Client: The target is a RelE/StbE family mRNA interferase toxin, from a type II toxin-antitoxin system of a Candidatus Levybacteria bacterium.

Target sequence: MNQRRKDEFEIVLPSSGKGKRELELLHRRRKRQVEKALSKLRNNPTDYTVKGIEKINEHNLGEYTIRVSKGDRIYYDVDRKNKRVLLLRAGKHDLYRLL

Starting nanobody, numbered sequentially: QVQLVESGGGLVQAGGSLRLSCAASGNLRMVNSMGWYRQTPGSQRELVATIEVLFGQFAGNTNYVDSVKGRFTISGDNAKNTVYLQMSSLKPEDTAVYYCNLIEGDEDDGSVYNYWGQGTQVTVSS

Co-folded model of the target and the binder:
Amino acid sequence: MNQRRKDEFEIVLPSSGKGKRELELLHRRRKRQVEKALSKLRNNPTDYTVKGIEKINEHNLGEYTIRVSKGDRIYYDVDRKNKRVLLLRAGKHDLYRLL
Amino acid sequence: QVQLVESGGGLVQAGGSLRLSCAASGNLRMVNSMGWYRQTPGSQRELVATIEVLFGQFAGNTNYVDSVKGRFTISGDNAKNTVYLQMSSLKPEDTAVYYCNLIEGDEDDGSVYNYWGQGTQVTVSS
């Protein structure tokens, strides 16, 4: 059940660190909304026409963000060559505005 | 529509070991935890061990009832969607029917569902 469909992007979690803990906390708290967001990423993680996906190019947060809820986002990079979405951080909408 | 298939029970002498397995047939993306409960006739079903599921994987915290700590270990195989209970230093009081449990749901809407296997007998003789 961990297997993705042939044409989907694979979701890759951080193996350790702050981002892993953030993602786990958000998944516990917002499981359905997180899984809905991840479904969009599995389908097309760089589709700017999808409401909630934005390109941010923040050095410590990643290339993209996707809205999970009014106050929560997931931050990620995309590896198109290997069809992977590399989840990096999760948190409040304002996370990218912090120093 | 999660299906749970347990295996690995049986008769073992005190001090011996058994490994229980429980395979889940569906994806685990909405699953909160899997674990094991046990029951003797005339008693309520009691928690033995749980393992948290995050992002469809056995990656979270484990919990044990005090009476099995240090003797039992819960683990999971993400490729097989299977949880294991490794039981060591078994005692006659560990004799029970062991049930695999899966908890599915979403904290936000309060919908939480328990799924149970059919149970597997573990009998520890002295």

Consultant: Every structure and effect on binding here is computed rather than measured.

Client: In the first trial, after L54M/F55Y, how well does this binder bind?

Consultant: Probably far less well than before. In the starting CDR2, L54 rests against target E24 and R28, while F55 nestles among target L13, L23, H27 and L38 and hydrogen-bonds to H27 through the backbone. The variant cannot be placed reliably. Tyrosine's hydroxyl may suit that greasy pocket poorly, though methionine could also be responsible.

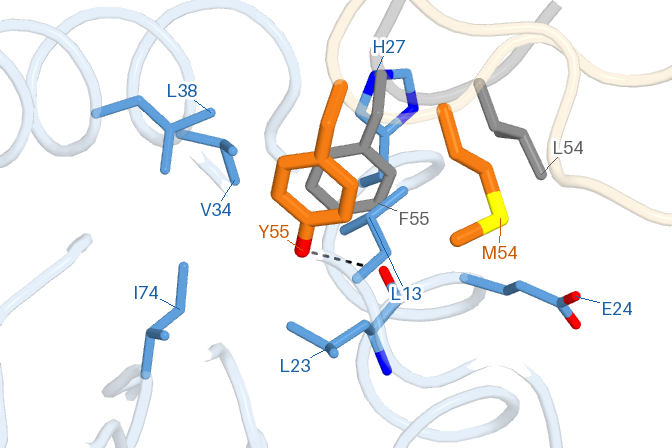
L54M/F55Y near target L13, L23, E24, H27 and L38, with old side chains gray, new ones orange and target residues blue. These views use one predicted model apiece and draw its polar contacts as dashes; the text counts only contacts that most of the models share.

Client: Does D108S/S111I leave the target bound more firmly than the starting design does?

Consultant: Yes, more firmly, by prediction, so this becomes the running best. In CDR3, D108 gives up a salt bridge to target R30, and neither new residue makes a lasting contact. The contacts don't explain the gain, but that bridge appears dispensable.

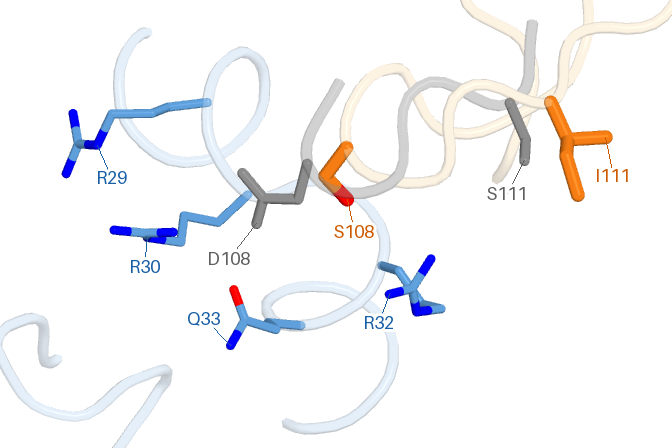
D108S/S111I near target R29, R30, R32 and Q33.

Client: Would F55L/G105W disrupt binding?

Consultant: Yes, severe disruption is predicted, with no dependable binding position. Leucine keeps F55's hydrophobic character but lacks its broad ring. G105 in CDR3 only grazes target K31, and tryptophan could crowd that spot or restrict the loop.

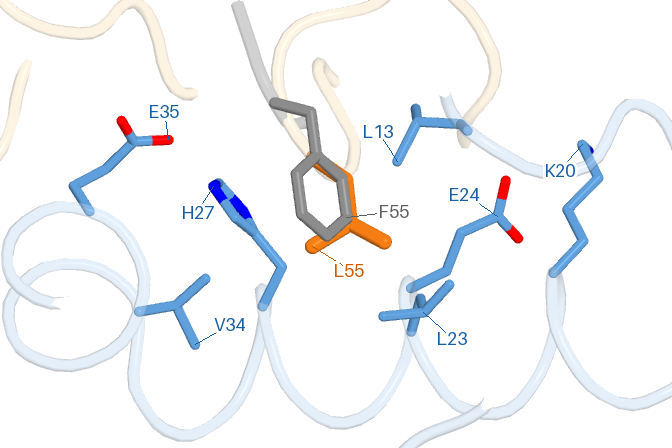
F55L overlaid on the earlier pose, near target L13, L23, H27 and V34.

Client: Does the V31A/F55N variant bind less well than the running best?

Consultant: Yes, far less well in the prediction, and its placement is uncertain. V31 in CDR1 hydrogen-bonds to target K31 through the backbone, which alanine could also do. The likelier cause is asparagine, small and polar, replacing F55 among the target's leucines.

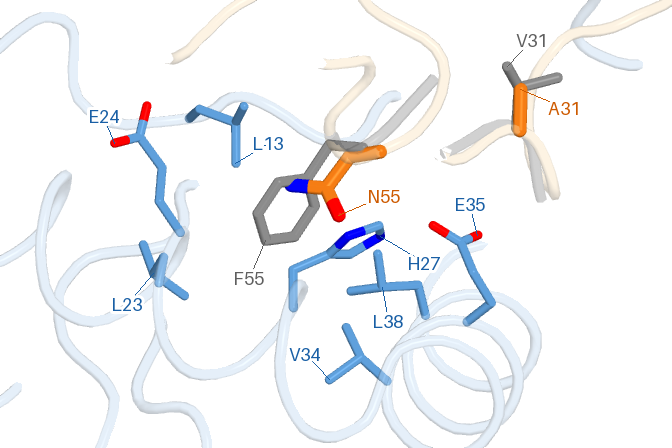
V31A/F55N overlaid on the earlier pose, near target L13, L23, H27 and L38.

Client: How well does it bind after N27T/V53Q/L54Q?

Consultant: Probably much less well, with no convincing arrangement on the target. The binder's N27 has no lasting contact, V53 brushes target K31, and L54 lies against target E24, H27 and R28. Two polar glutamines may weaken the hydrophobic stretch beside F55.

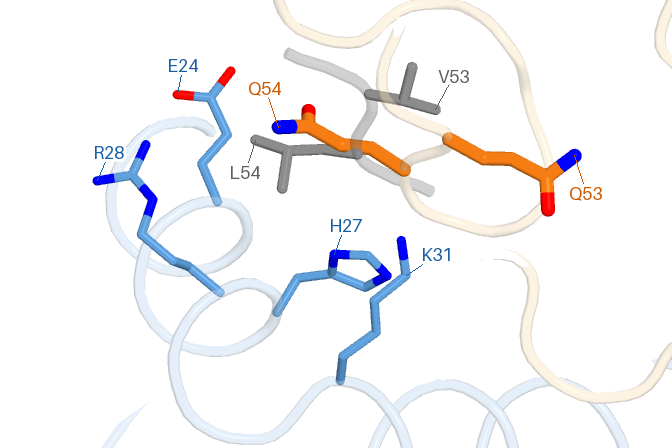
V53Q/L54Q near target E24, H27, R28 and K31.

Client: I'm curious whether M30I/V31A/V112T holds the target more firmly than the running best does.

Consultant: Yes, the prediction is firmer binding, and all three mutations carry forward. In CDR1, I30 keeps methionine's contacts with target R32 and E35 but drops K31. A31 preserves the backbone bond to target K31, and T112, like valine, stays clear of the target.

The binder's R29 gains a salt bridge to target E35, and I111 a backbone hydrogen bond to target R32, although D106 stops leaning on that arginine. The loops may settle more favorably, but no single mutation can take the credit.

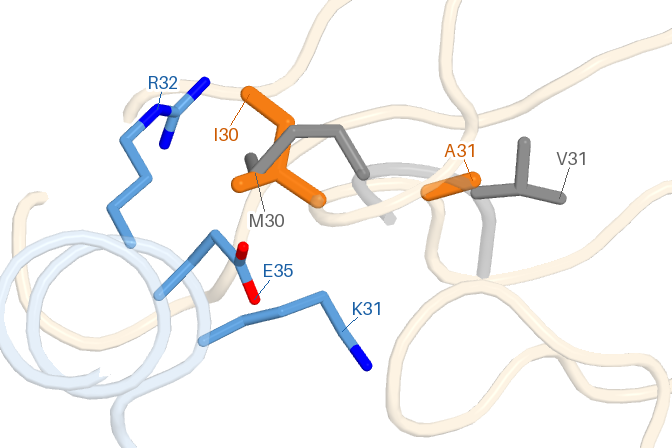
M30I/V31A near target K31, R32 and E35.

Client: Would I30V/S33T/S108L disrupt binding?

Consultant: No, it is expected to enhance binding, making this the running best. The smaller V30 keeps target E35 but releases R32, and position 33 stays off the interface. S108 had come to rest against target R30; L108 instead forms a backbone-to-backbone hydrogen bond with target R29.

The binder's E107 also bonds main chain to main chain with target R28 and touches target R29. This pairing may outweigh the loss of the salt bridge and hydrogen bond gained in the previous trial.

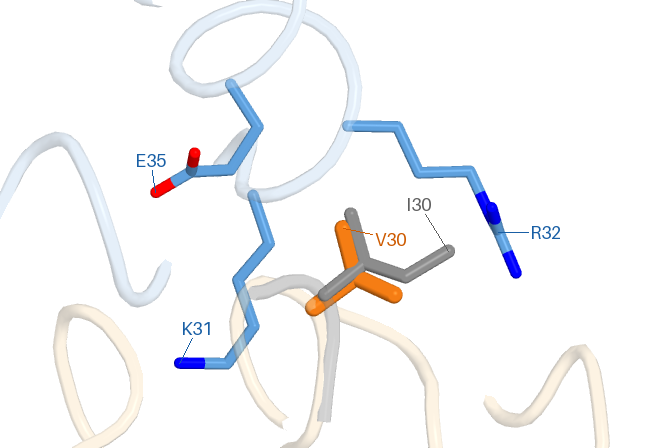
I30V near target K31, R32 and E35.

Client: Does N32E/F55Q bind less well than the running best?

Consultant: Yes, it is modelled as far weaker, with no clear way to dock. The binder's N32 lies against target K31, where glutamate might seem a good match. Any such benefit may be swamped by putting polar glutamine in F55's pocket.

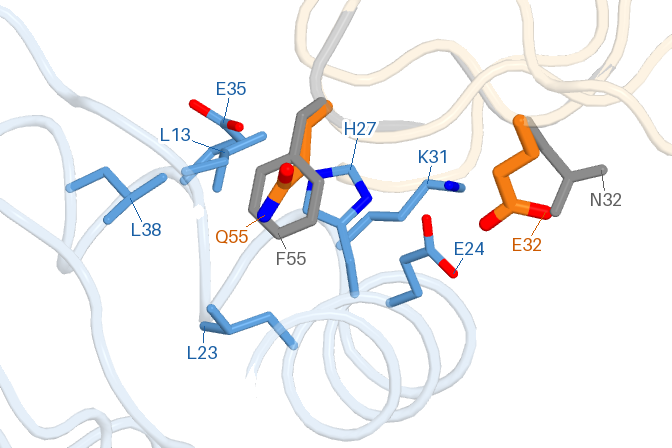
N32E/F55Q overlaid on the earlier pose, near target L13, L23, H27, K31 and L38.

Client: After L54F/I111E/N114D, how well does it bind?

Consultant: Probably far less well, and no placement is trustworthy. Phenylalanine may fit L54's site against target E24 and R28 poorly. I111 and N114 have no lasting contacts, but two more acids could reshape an already acidic CDR3.

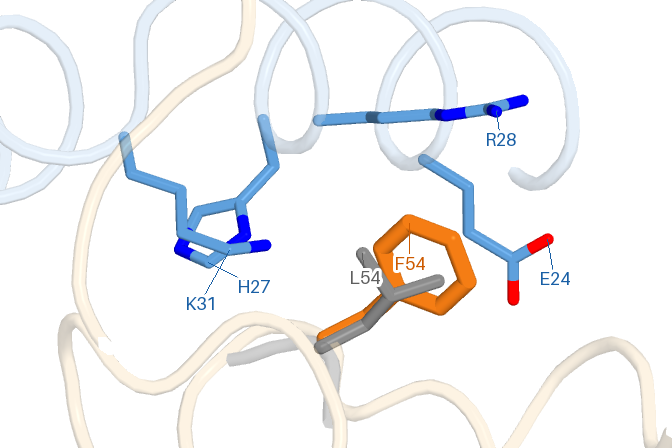
L54F near target E24, H27, R28 and K31.

Client: Does R29D/E107D give a firmer hold than the running best?

Consultant: No, a much weaker one is predicted, without a settled position. The binder's R29 touches target E35 and R42; aspartate removes the like-charge pairing with R42 but could repel E35. Shortening E107 might also disturb its contacts with target R28 and R29.

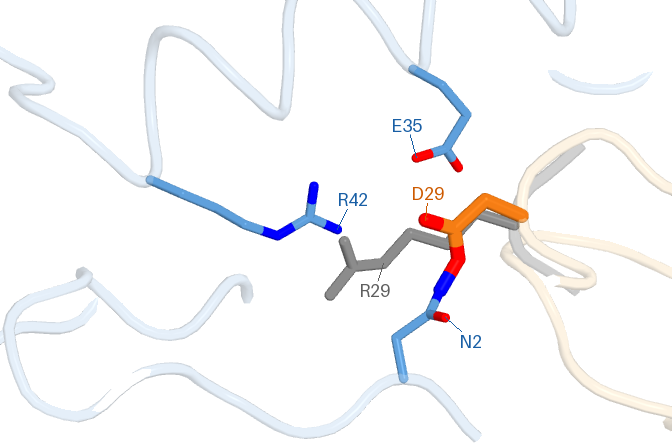
R29D near target E35 and R42.

Client: Would G105R/T112D/Y113R disrupt binding?

Consultant: Yes, heavily, according to the prediction, which leaves the docking unresolved. G105 and T112 only skim target K31 and R32 respectively, and Y113 makes no lasting contact. Two new arginines may be repelled by this positively charged stretch of the target.

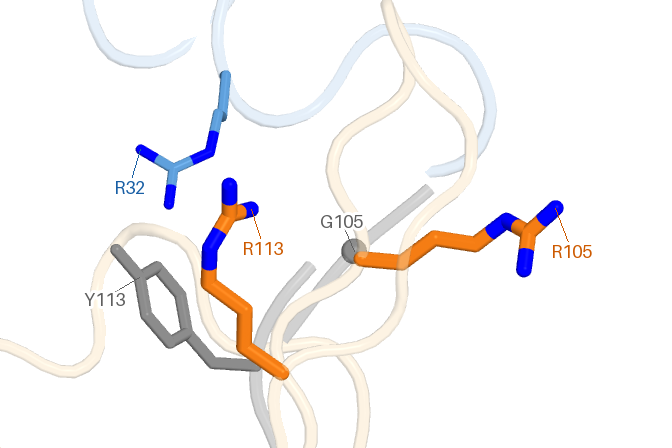
G105R/Y113R near target R32.

Client: Does V30L/L54F bind less well than the running best?

Consultant: Yes, far less well by prediction, although it still docks. L30 reaches target K31 and R32 as well as E35, F54 retains leucine's partners, and L108 gains contact with target R29 and R30.

However, V53 loses its backbone bond to target K31, and E52 and E107 no longer nestle against target R28 and R29 respectively. The larger side chains may nudge the loops out of alignment.

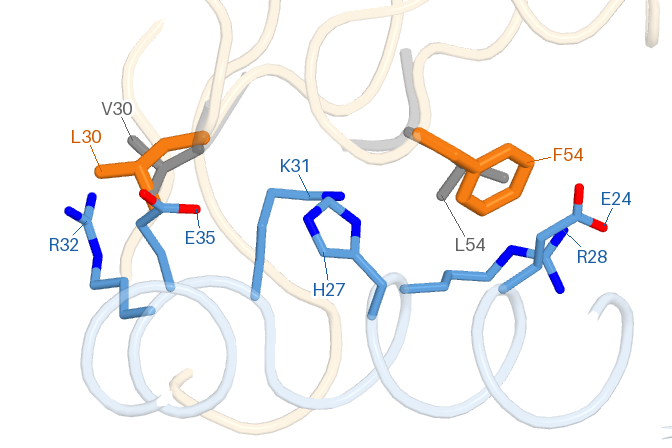
V30L/L54F near target E24, R28, K31, R32 and E35.

Client: How well does it bind after L54E/G105E/D106E?

Consultant: Probably much less well, with no credible placement. E54 brings negative charge beside target E24, and E105 removes glycine's flexibility. D106 sits against target R29, R30 and K31 and hydrogen-bonds to the backbone of K31 and R32, a geometry that longer glutamate may miss.

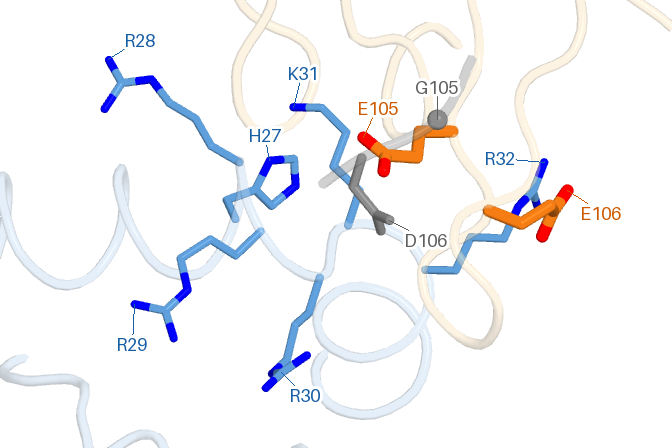
G105E/D106E overlaid on the earlier pose, near target R29, R30, K31 and R32.

Client: I'd like to know whether V30L/L54A/L108D binds more firmly than the running best.

Consultant: No, far less firmly in the prediction, despite new polar contacts. D108 trades leucine's backbone bond for salt bridges with target R29 and R30. E52 gains one with target R21, and N32 hydrogen-bonds to target R28 and K31. A54 touches target E24, H27 and R28, while L30 shifts from target E35 to K31 and R32.

Meanwhile the binder's R29 leaves target R42, V53 loses its bond to target K31, and D106 its bond to the backbone of target R32. Exposed salt bridges may be poor compensation for those backbone bonds.

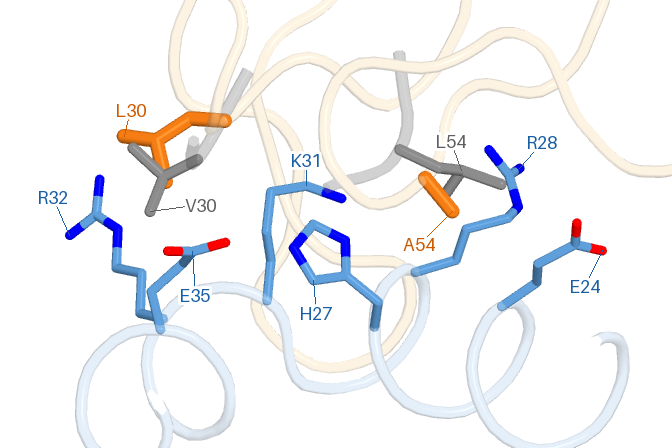
V30L/L54A near target E24, H27, R28, K31 and R32.

Client: Would N32L/E107T/T112D disrupt binding?

Consultant: Yes, major disruption is expected, and the binding position becomes unclear. Leucine removes N32's polar group beside target K31. Threonine strips E107's charge near target R28 and R29 and might distort the backbone pairing. T112 is peripheral, but its contribution can't be separated.

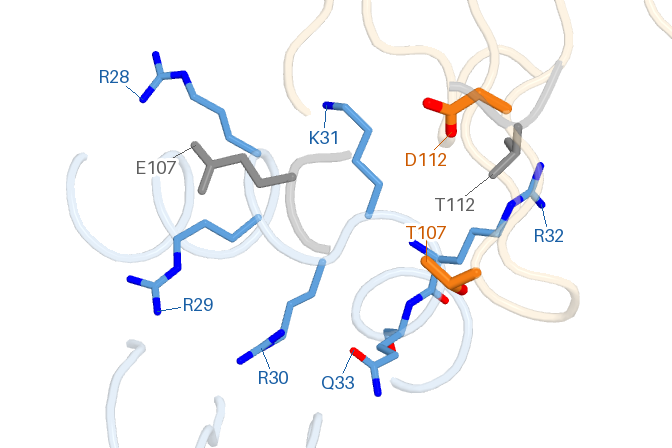
E107T/T112D overlaid on the earlier pose, near target R28, R29 and R32.

Client: Does F55D/L108I/T112A bind less well than the running best?

Consultant: Yes, it is computed to be far weaker, with no reliable fit. Burying aspartate among the target's leucines should be costly. Isoleucine could also disturb L108's backbone bond to target R29, while T112 has little contact to lose.

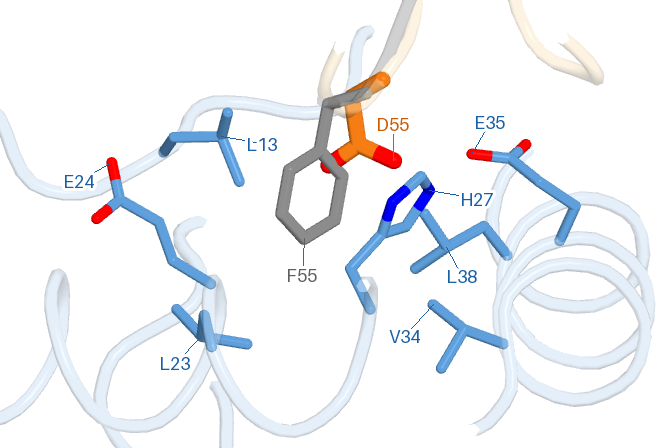
F55D overlaid on the earlier pose, near target L13, L23, H27 and L38.

Client: After N32A/F55L, how well does it bind?

Consultant: Probably far less well, again without a dependable placement. Alanine trims the side chain touching target K31. This second setback involving F55L suggests that hydrophobicity alone doesn't satisfy the pocket, though each came with another mutation.

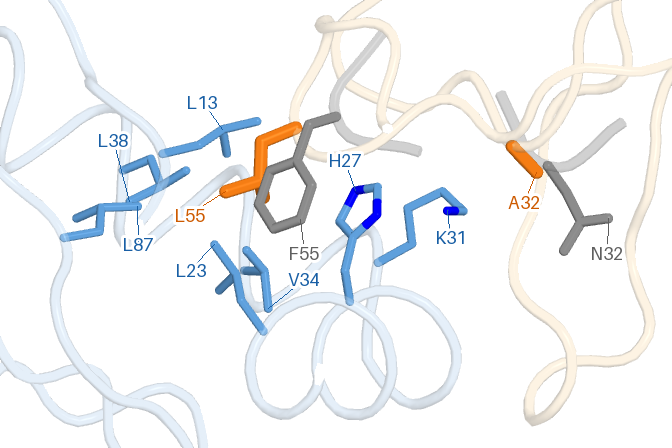
N32A/F55L near target L13, L23, H27, K31 and L38.

Client: Does E104W/D106E/E107W hold the target more firmly than the running best?

Consultant: No, much less firmly by prediction, and its position is uncertain. E104 has no lasting contact, but D106 and E107 grip the target backbone between R28 and R32. Lengthening D106 and swapping two acids for bulky tryptophans may undo that grip.

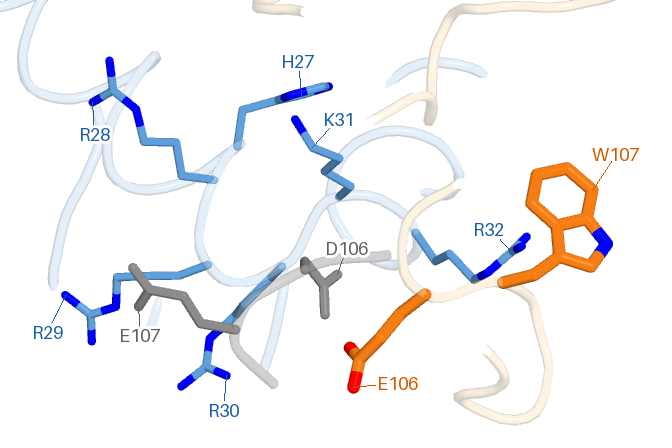
D106E/E107W overlaid on the earlier pose, near target R28, R29, K31 and R32.

Client: Which design is best overall?

Consultant: The one carrying M30V/V31A/S33T/D108L/S111I/V112T. It is predicted to bind far better than the start, with moderate confidence in its interface.

Final sequence: QVQLVESGGGLVQAGGSLRLSCAASGNLRVANTMGWYRQTPGSQRELVATIEVLFGQFAGNTNYVDSVKGRFTISGDNAKNTVYLQMSSLKPEDTAVYYCNLIEGDELDGITYNYWGQGTQVTVSS

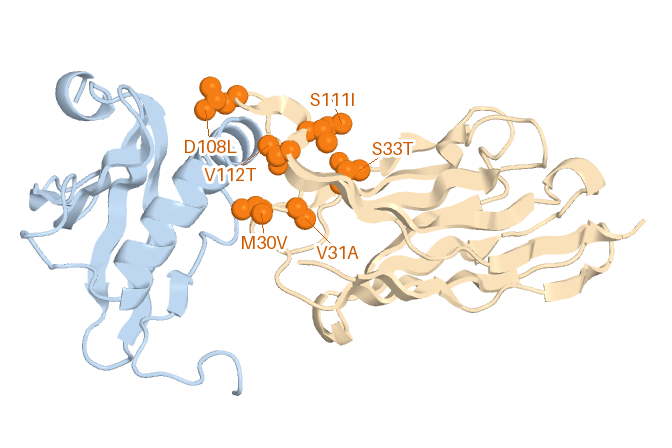
The final complex, with the target pale blue, the binder pale orange and side chains differing from the start as orange spheres.

Client: What does this target want from a binder?

Consultant: The predictions favor F55 in the pocket of target L13, L23, H27 and L38, with L54 alongside and acidic E52 paired with target R28. They also favor backbone hydrogen bonds to target R28 through R32, made by V53, the short acid D106, E107 and L108. In CDR1, they favor R29 and a compact V30 against target E35, and polar N32 against target K31.

Avoid replacing F55 or L54, lengthening D106, putting large side chains at 105, or chasing salt bridges at the expense of backbone pairing. Since mutations always came in groups, these preferences are inferences from combinations.